# Nanobody Recognition of a RelE/StbE Family Toxin

The target was a bacterial mRNA interferase of the RelE/StbE family, the toxin of a type II toxin-antitoxin system.

Target sequence: MTDFRIFETDQFQEDLKQIARSGMPKILHKLSEYVYPQLRSNPATGANIKRLKGQYSDLWRYRIGAWRFFYRIDEKSRVVSMVTAVHRSSPY

Starting nanobody sequence: EVQLVESGGGLVQPGGSLTLSCAASGFDIEDFYMAWYRQAPGKKRELVAGINLDGSANYADSVKGRFTISRDNAKNSVYLQMNSLRAEDTAVYYCAAKNLIKGYPGRGIYWGQGTLVTVSS

Computed backbone of the complex, before any changes:
Amino acid sequence: MTDFRIFETDQFQEDLKQIARSGMPKILHKLSEYVYPQLRSNPATGANIKRLKGQYSDLWRYRIGAWRFFYRIDEKSRVVSMVTAVHRSSPY
Amino acid sequence: EVQLVESGGGLVQPGGSLTLSCAASGFDIEDFYMAWYRQAPGKKRELVAGINLDGSANYADSVKGRFTISRDNAKNSVYLQMNSLRAEDTAVYYCAAKNLIKGYPGRGIYWGQGTLVTVSS
């Protein structure tokens, strides 16, 4: 048993709904077909993966296209918790 | 520890120019919305300029055409070029960073300590 399980937080599910409404559903396909398989296999390593620094060092970021997917890794329970999705042009 | 340190403030004559700098430590600004705010004596703190992750910028109406915000992710720094300065631009200028990580405890705005800009004839 080496694979991680993906858990989508309520906030992340809300973000996915917003993406679906945006008319740009291709990123959702890439999330399921490319991002999630990589995160299940090895969530800490990859060209698109970076661990945040300092007080955010429990967070990781997967970058694909104009999107950043933030997540946490629980090594003990073998769970990747998807926290939020951010478009690089989003205002705060 | 997250830290934002502003510099470049000072005394300048009307019509003059200043460049403010904001050096960030404890995080990488490439994943954050960055902004400059200002607070004049007796007034509320107001947004001056903001810059998105992709480098696109927005400005308060009072500074459009005179101020330019920029970011240098490699130097982990944000800048405010201020041209054609006016007496009403006199204020303490603050650098701010906002994480866009919704649903994460402790979500908020990180503030620097500020740098004073005085525009006086």

The site on the target combined basic residues (Lys50, Lys53, Arg61, Arg68), a largely nonpolar surface (Tyr56, Leu59, Phe70, Val86), a helix bearing Gln11 and Asp15, and the C-terminal loop from Arg88 to Tyr92. Numbering is sequential along each chain and follows no antibody scheme.

All structures and binding outcomes described here were computed, and none was measured. Each candidate was built from, and compared with, the best design so far, called the working design. Replacements were always in the binder.

## 1. Tyr33Phe/Tyr104Asp

Binder Tyr33 rested on target Tyr92, while Tyr104 lay against target Tyr56, Asp58, Leu59 and Arg72 and hydrogen-bonded to Asp58. The pair of replacements was predicted to be tolerated, but was not retained. Phe33 kept its contact, suggesting that the hydroxyl was dispensable. Asp104 formed a salt bridge with target Arg72, which may have offset the lost ring.

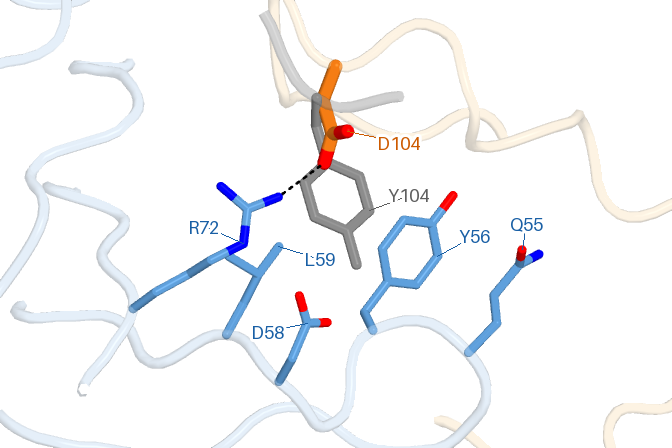
Tyr104Asp near target Tyr56, Asp58, Leu59 and Arg72, with the old side chain gray, the new one orange and target residues blue. Throughout, dashed lines are the polar contacts of just the one model drawn; the text follows the consensus of the predictions, so the two can differ.

## 2. Asn99Ser

In CDR3, Asn99 touched and hydrogen-bonded to target Tyr56. With serine the modelled interaction got stronger, and this candidate became the working design. Ser99 preserved both contacts, while the target ring gained binder Ile101 as a neighbour and lost Tyr110. The smaller side chain may have let the loop settle more favorably.

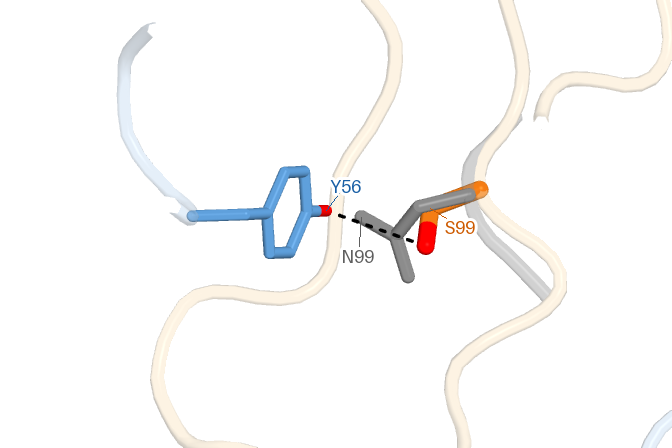
Asn99Ser beside target Tyr56.

## 3. Lys102Arg/Gly106Ser

In the working design, Lys102 lay against target Gln11, and Gly106 grazed target Gln55 and Tyr56. The candidate was a better predicted binder and was carried forward. Arg102 kept the Gln11 contact, formed a salt bridge with target Asp15 and hydrogen-bonded to Thr84 and Ala85. Ser106 had no steady partner. Arginine's long reach and multiple hydrogen-bond donors offered a plausible explanation, although neither replacement was tested alone.

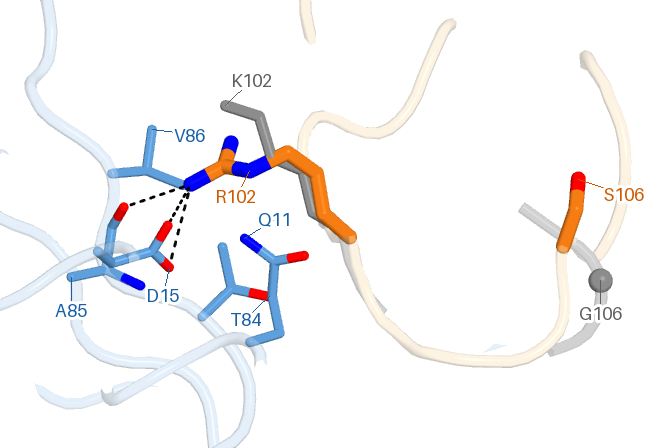
Lys102Arg/Gly106Ser with target Gln11, Asp15, Thr84, Ala85 and Val86.

## 4. Arg102Ser/Arg107Trp

Binder Arg102 linked the target helix to Thr84 and Ala85, while Arg107 contacted target Gln55 and Tyr56 and paired with Asp58. Replacing both was predicted to be severely damaging, and the candidate was discarded. It could not be placed reliably on the target, so the loss of both salt bridges remained only a possible cause.

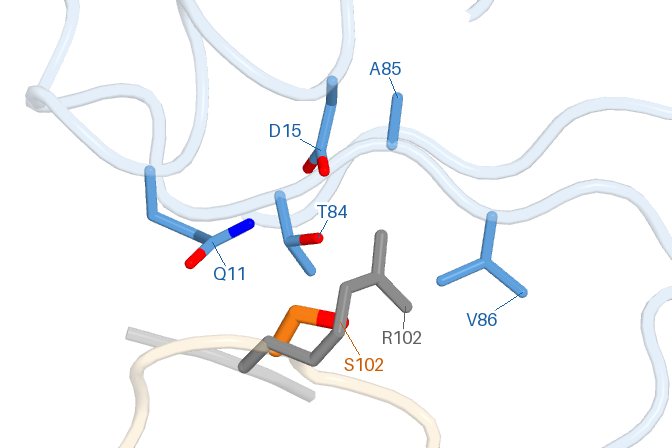
Arg102Ser with target Gln11, Asp15, Thr84, Ala85 and Val86.

## 5. Asp28Glu/Tyr110Arg

Asp28 in CDR1 paired with target Lys50 and Lys53; binder Tyr110 leaned on target Gln55 and hydrogen-bonded to its backbone. The modelled interaction became much weaker, and neither replacement was kept. Glu28 retained the salt bridges but no longer packed against Lys53, and Arg110 had no lasting contact. Binder Gly26 also lost its backbone bond to target Gly54, suggesting a looser hold on this target loop.

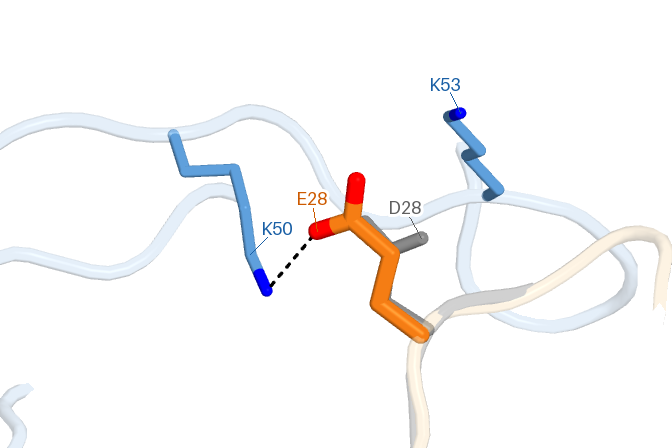
Asp28Glu beside target Lys50 and Lys53.

## 6. Asp54Gly/Ile109Asp

In CDR2, Asp54 touched target Arg88 and Ser89 and shared a backbone hydrogen bond with Arg88. Binder Ile109 had no consistent partner. The combination was predicted to be advantageous and entered the working design. Binder Gly54 kept the backbone bond, which needs no side chain, Asp109 only brushed target Tyr92, and binder Gly108 gained a hydrogen bond to target Tyr56. These contacts did not clearly explain the gain.

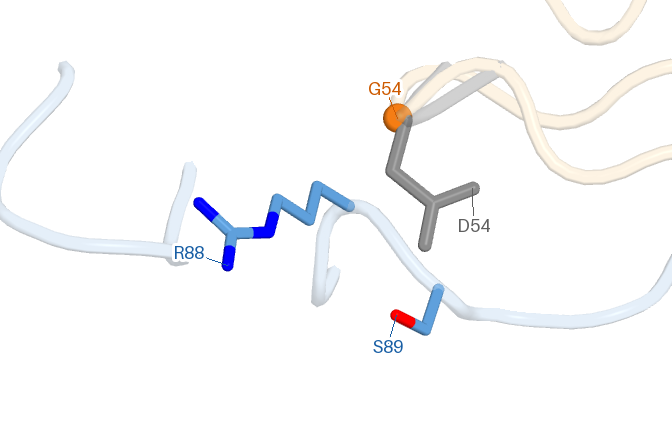
Asp54Gly beside target Arg88 and Ser89.

## 7. Gly54Asp/Ser99Asn

Two starting residues were restored where binder Gly54 bonded to the backbone of target Arg88 and Ser99 engaged target Tyr56. This gave a poorer predicted binder, which was set aside. Both hydrogen bonds persisted and Asp54 regained its packing, but binder Phe32 lost contact with target Tyr56. A small residue appeared preferable at one or both positions.

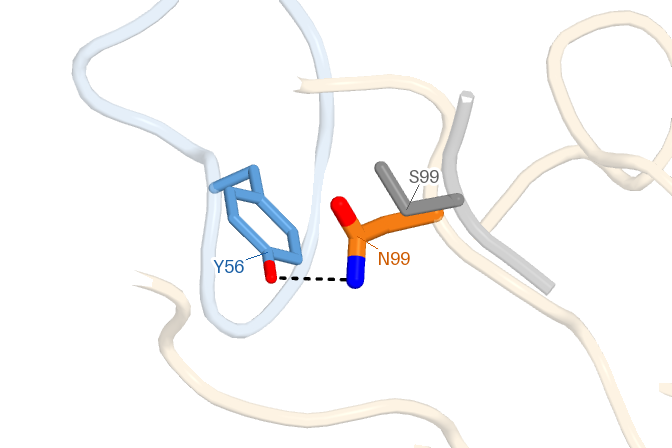
Ser99Asn beside target Tyr56.

## 8. Leu100Val

Leu100 in CDR3 sat against target Val86 and Tyr92. Valine left the modelled interaction about as strong, and leucine stayed. Val100 still touched Val86 but exchanged Tyr92 for target Phe70, so one nonpolar contact probably compensated for another.

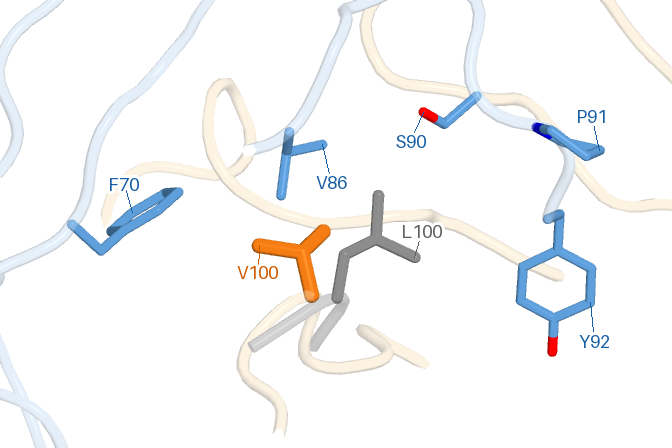
Leu100Val among target Phe70, Val86, Ser90, Pro91 and Tyr92.

## 9. Arg102Tyr/Asp109Ser

Binder Arg102 contacted target Gln11 and paired with Asp15, whereas Asp109 scarcely reached target Tyr92. The modelled interaction weakened, and the working design stood. Tyr102 kept the Gln11 contact but, being neutral, could not form the salt bridge. Because Ser109 remained peripheral, that lost charge pair was the likelier cause, though it was not isolated.

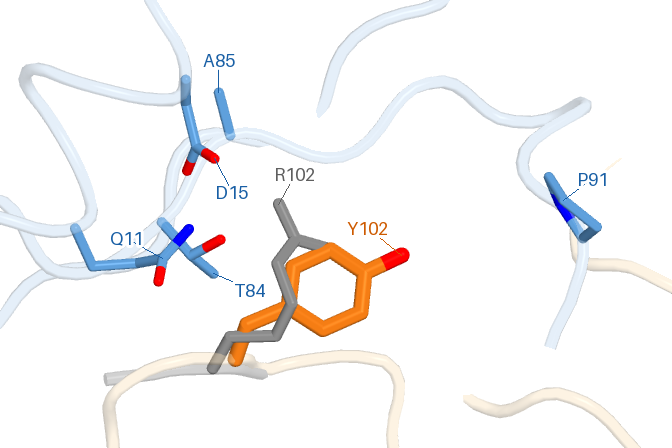
Arg102Tyr with target Gln11, Asp15, Thr84, Ala85 and Pro91.

## 10. Leu53Phe/Tyr110His

Leu53 in CDR2 lay against target Arg68 and Arg88, bonding to the latter backbone to backbone, and binder Tyr110 held target Gln55. The pair was predicted to be damaging and was dropped. Phe53 added contact with target Val86, while His110 still touched Gln55 but lost the hydrogen bond to its backbone. Histidine may have been too short, or phenylalanine too bulky.

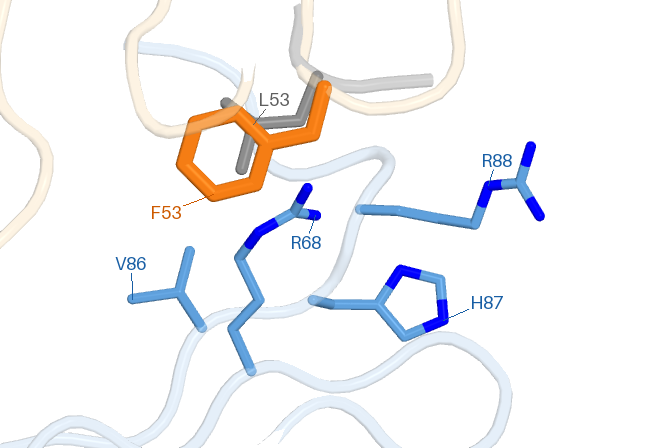
Leu53Phe among target Arg68, Val86, His87 and Arg88.

## 11. Asp31Glu/Arg107Ser

Binder Asp31 formed salt bridges with target Lys50, Arg61 and Arg68, and Arg107 engaged target Gln55, Tyr56 and Asp58. A better predicted binder resulted, and both replacements were adopted. The longer Glu31 lay along Arg61 and paired with it and Arg68, giving up Lys50. Ser107 hydrogen-bonded to Gln55 through both backbone and side chain. A closer fit at either position may have outweighed the lost salt bridges to target Lys50 and Asp58.

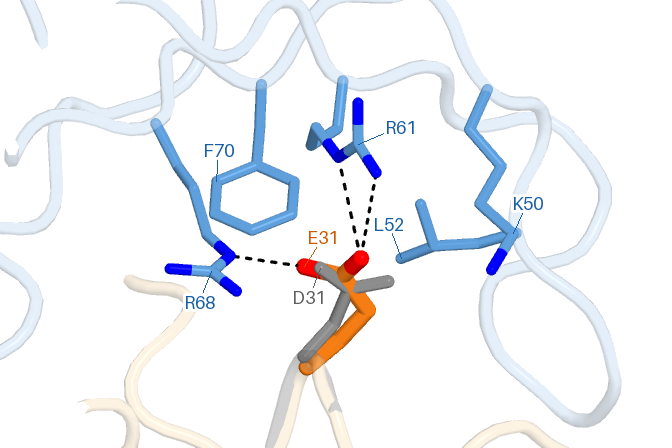
Asp31Glu with target Lys50, Leu52, Arg61, Arg68 and Phe70.

## 12. Leu53Trp/Tyr110Leu

Binder Leu53 still adjoined target Arg68 and Arg88, and Tyr110 still bonded to target Gln55. The candidate was a far poorer predicted binder and was rejected. Trp53 reached target Phe70 and Val86 but lost the backbone bond to Arg88, while Leu110 hardly met Gln55. As in candidate 10, added bulk at position 53 apparently failed to make up for lost hydrogen bonding.

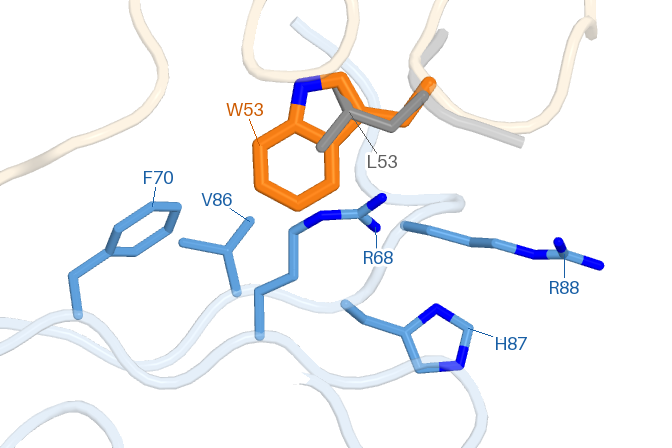
Leu53Trp among target Arg68, Phe70, Val86, His87 and Arg88.

## 13. Asn52Tyr/Arg102Trp

Asn52 in CDR2 touched target Ser89, and binder Arg102 engaged target Gln11, Asp15, Thr84 and Ala85. These replacements were predicted to be highly damaging and were not kept. No trustworthy arrangement of the complex emerged. Crowding by the rings or loss of the arginine's polar contacts could have been responsible.

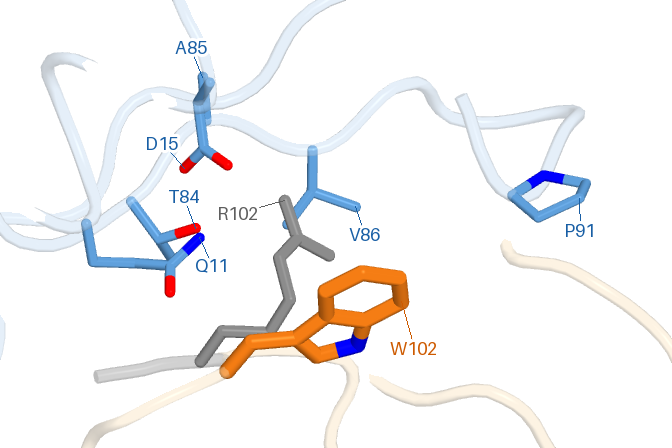
Arg102Trp with target Gln11, Asp15, Thr84, Ala85, Val86 and Pro91.

## 14. Leu100Phe/Arg102Pro

Binder Leu100 contacted target Val86 and Tyr92, while Arg102 spanned the target's helix and strand. The modelled interaction got far weaker, leaving the working design unchanged. Phe100 shifted to target Leu52 and Phe70, and Pro102 touched target Gln11 and Thr84 without a salt bridge or hydrogen bonds. Binder Ile101 and Tyr104 also lost some packing, suggesting that the larger ring or the rigid proline had disturbed CDR3.

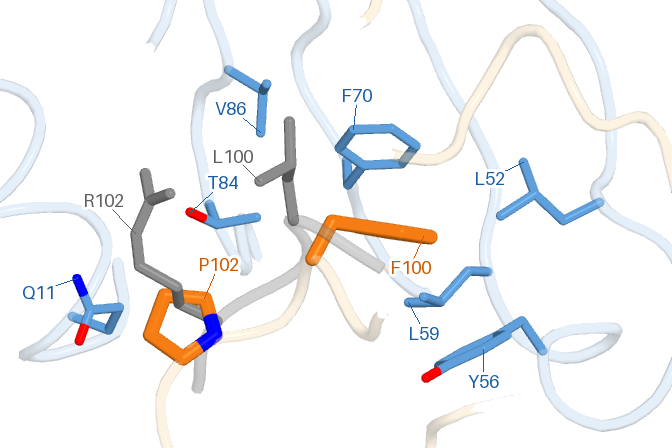
Leu100Phe/Arg102Pro with target Gln11, Leu52, Phe70, Thr84 and Val86.

## 15. Ser107Pro

Binder Ser107 hydrogen-bonded to target Gln55. Proline was predicted to be tolerated, although serine remained in the working design. Pro107 nestled against target Gln55 and Tyr56, while the hydrogen bonds to Gln55 from binder positions 107, 108 and 110 disappeared. Packing seemed able to substitute for polar contacts here.

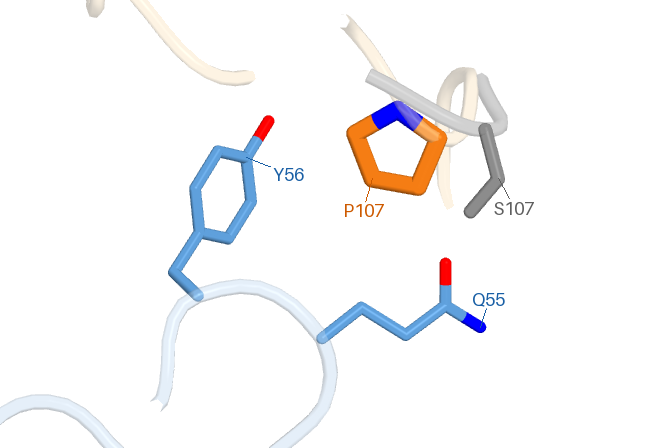
Ser107Pro beside target Gln55 and Tyr56.

## 16. Ser99Val/Ser107Gln

The binder's Ser99 and Ser107 hydrogen-bonded to target Tyr56 and Gln55, respectively. Replacing them produced a much poorer predicted binder, which was not adopted. Val99 touched Tyr56 without a hydrogen bond, and binder Ile101 lost contact with that ring. Gln107 lay against both target residues, its backbone now bonding to Tyr56. Since position 107 had accepted quite different residues, valine was the more likely cause, though this was not tested separately.

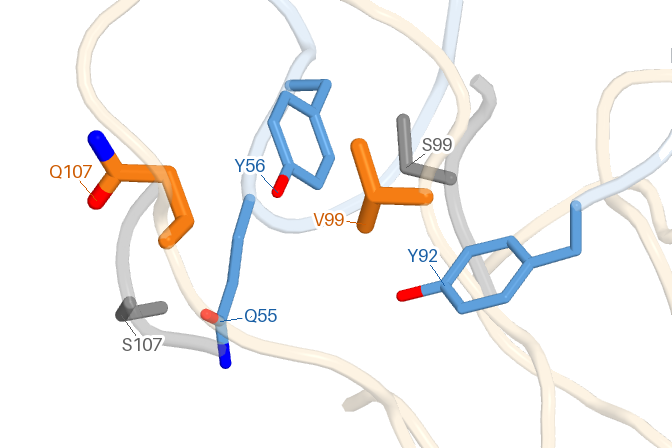
Ser99Val/Ser107Gln with target Gln55, Tyr56 and Tyr92.

## The final design and the target's preferences

Candidate 11 was the best overall, a far better predicted binder than the starting nanobody, with a confidently modelled interface. It carried Asp31Glu/Asp54Gly/Asn99Ser/Lys102Arg/Gly106Ser/Arg107Ser/Ile109Asp.

Final sequence: EVQLVESGGGLVQPGGSLTLSCAASGFDIEEFYMAWYRQAPGKKRELVAGINLGGSANYADSVKGRFTISRDNAKNSVYLQMNSLRAEDTAVYYCAAKSLIRGYPSSGDYWGQGTLVTVSS

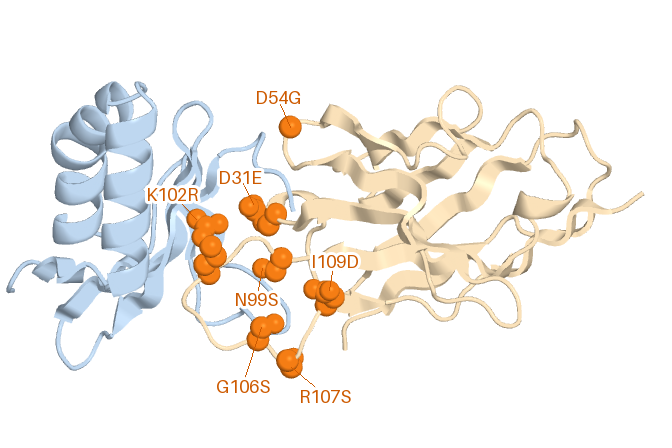
The final complex, with the target pale blue, the binder pale orange and side chains that differ from the start as orange spheres.

The predictions favored an acidic CDR1, with Asp28, Glu30 and Glu31 facing the target's lysines and arginines. In CDR2 they favored Leu53 and Gly54, whose backbones bonded to target Arg88. In CDR3, aliphatic residues at 100 and 101 covered the nonpolar surface, a small polar Ser99 met target Tyr56, Arg102 reached target Asp15, and Tyr110 rested on target Gln55. Binder positions 33, 104 and 107 were more permissive.

The predictions disfavored candidates that lost Arg102 or Tyr110, placed aromatic rings at binder positions 52, 53 or 100, or put valine at 99, although each of these lessons came from paired replacements. Overall, they favored complementary charges and compact side chains that preserved hydrogen bonds over added bulk.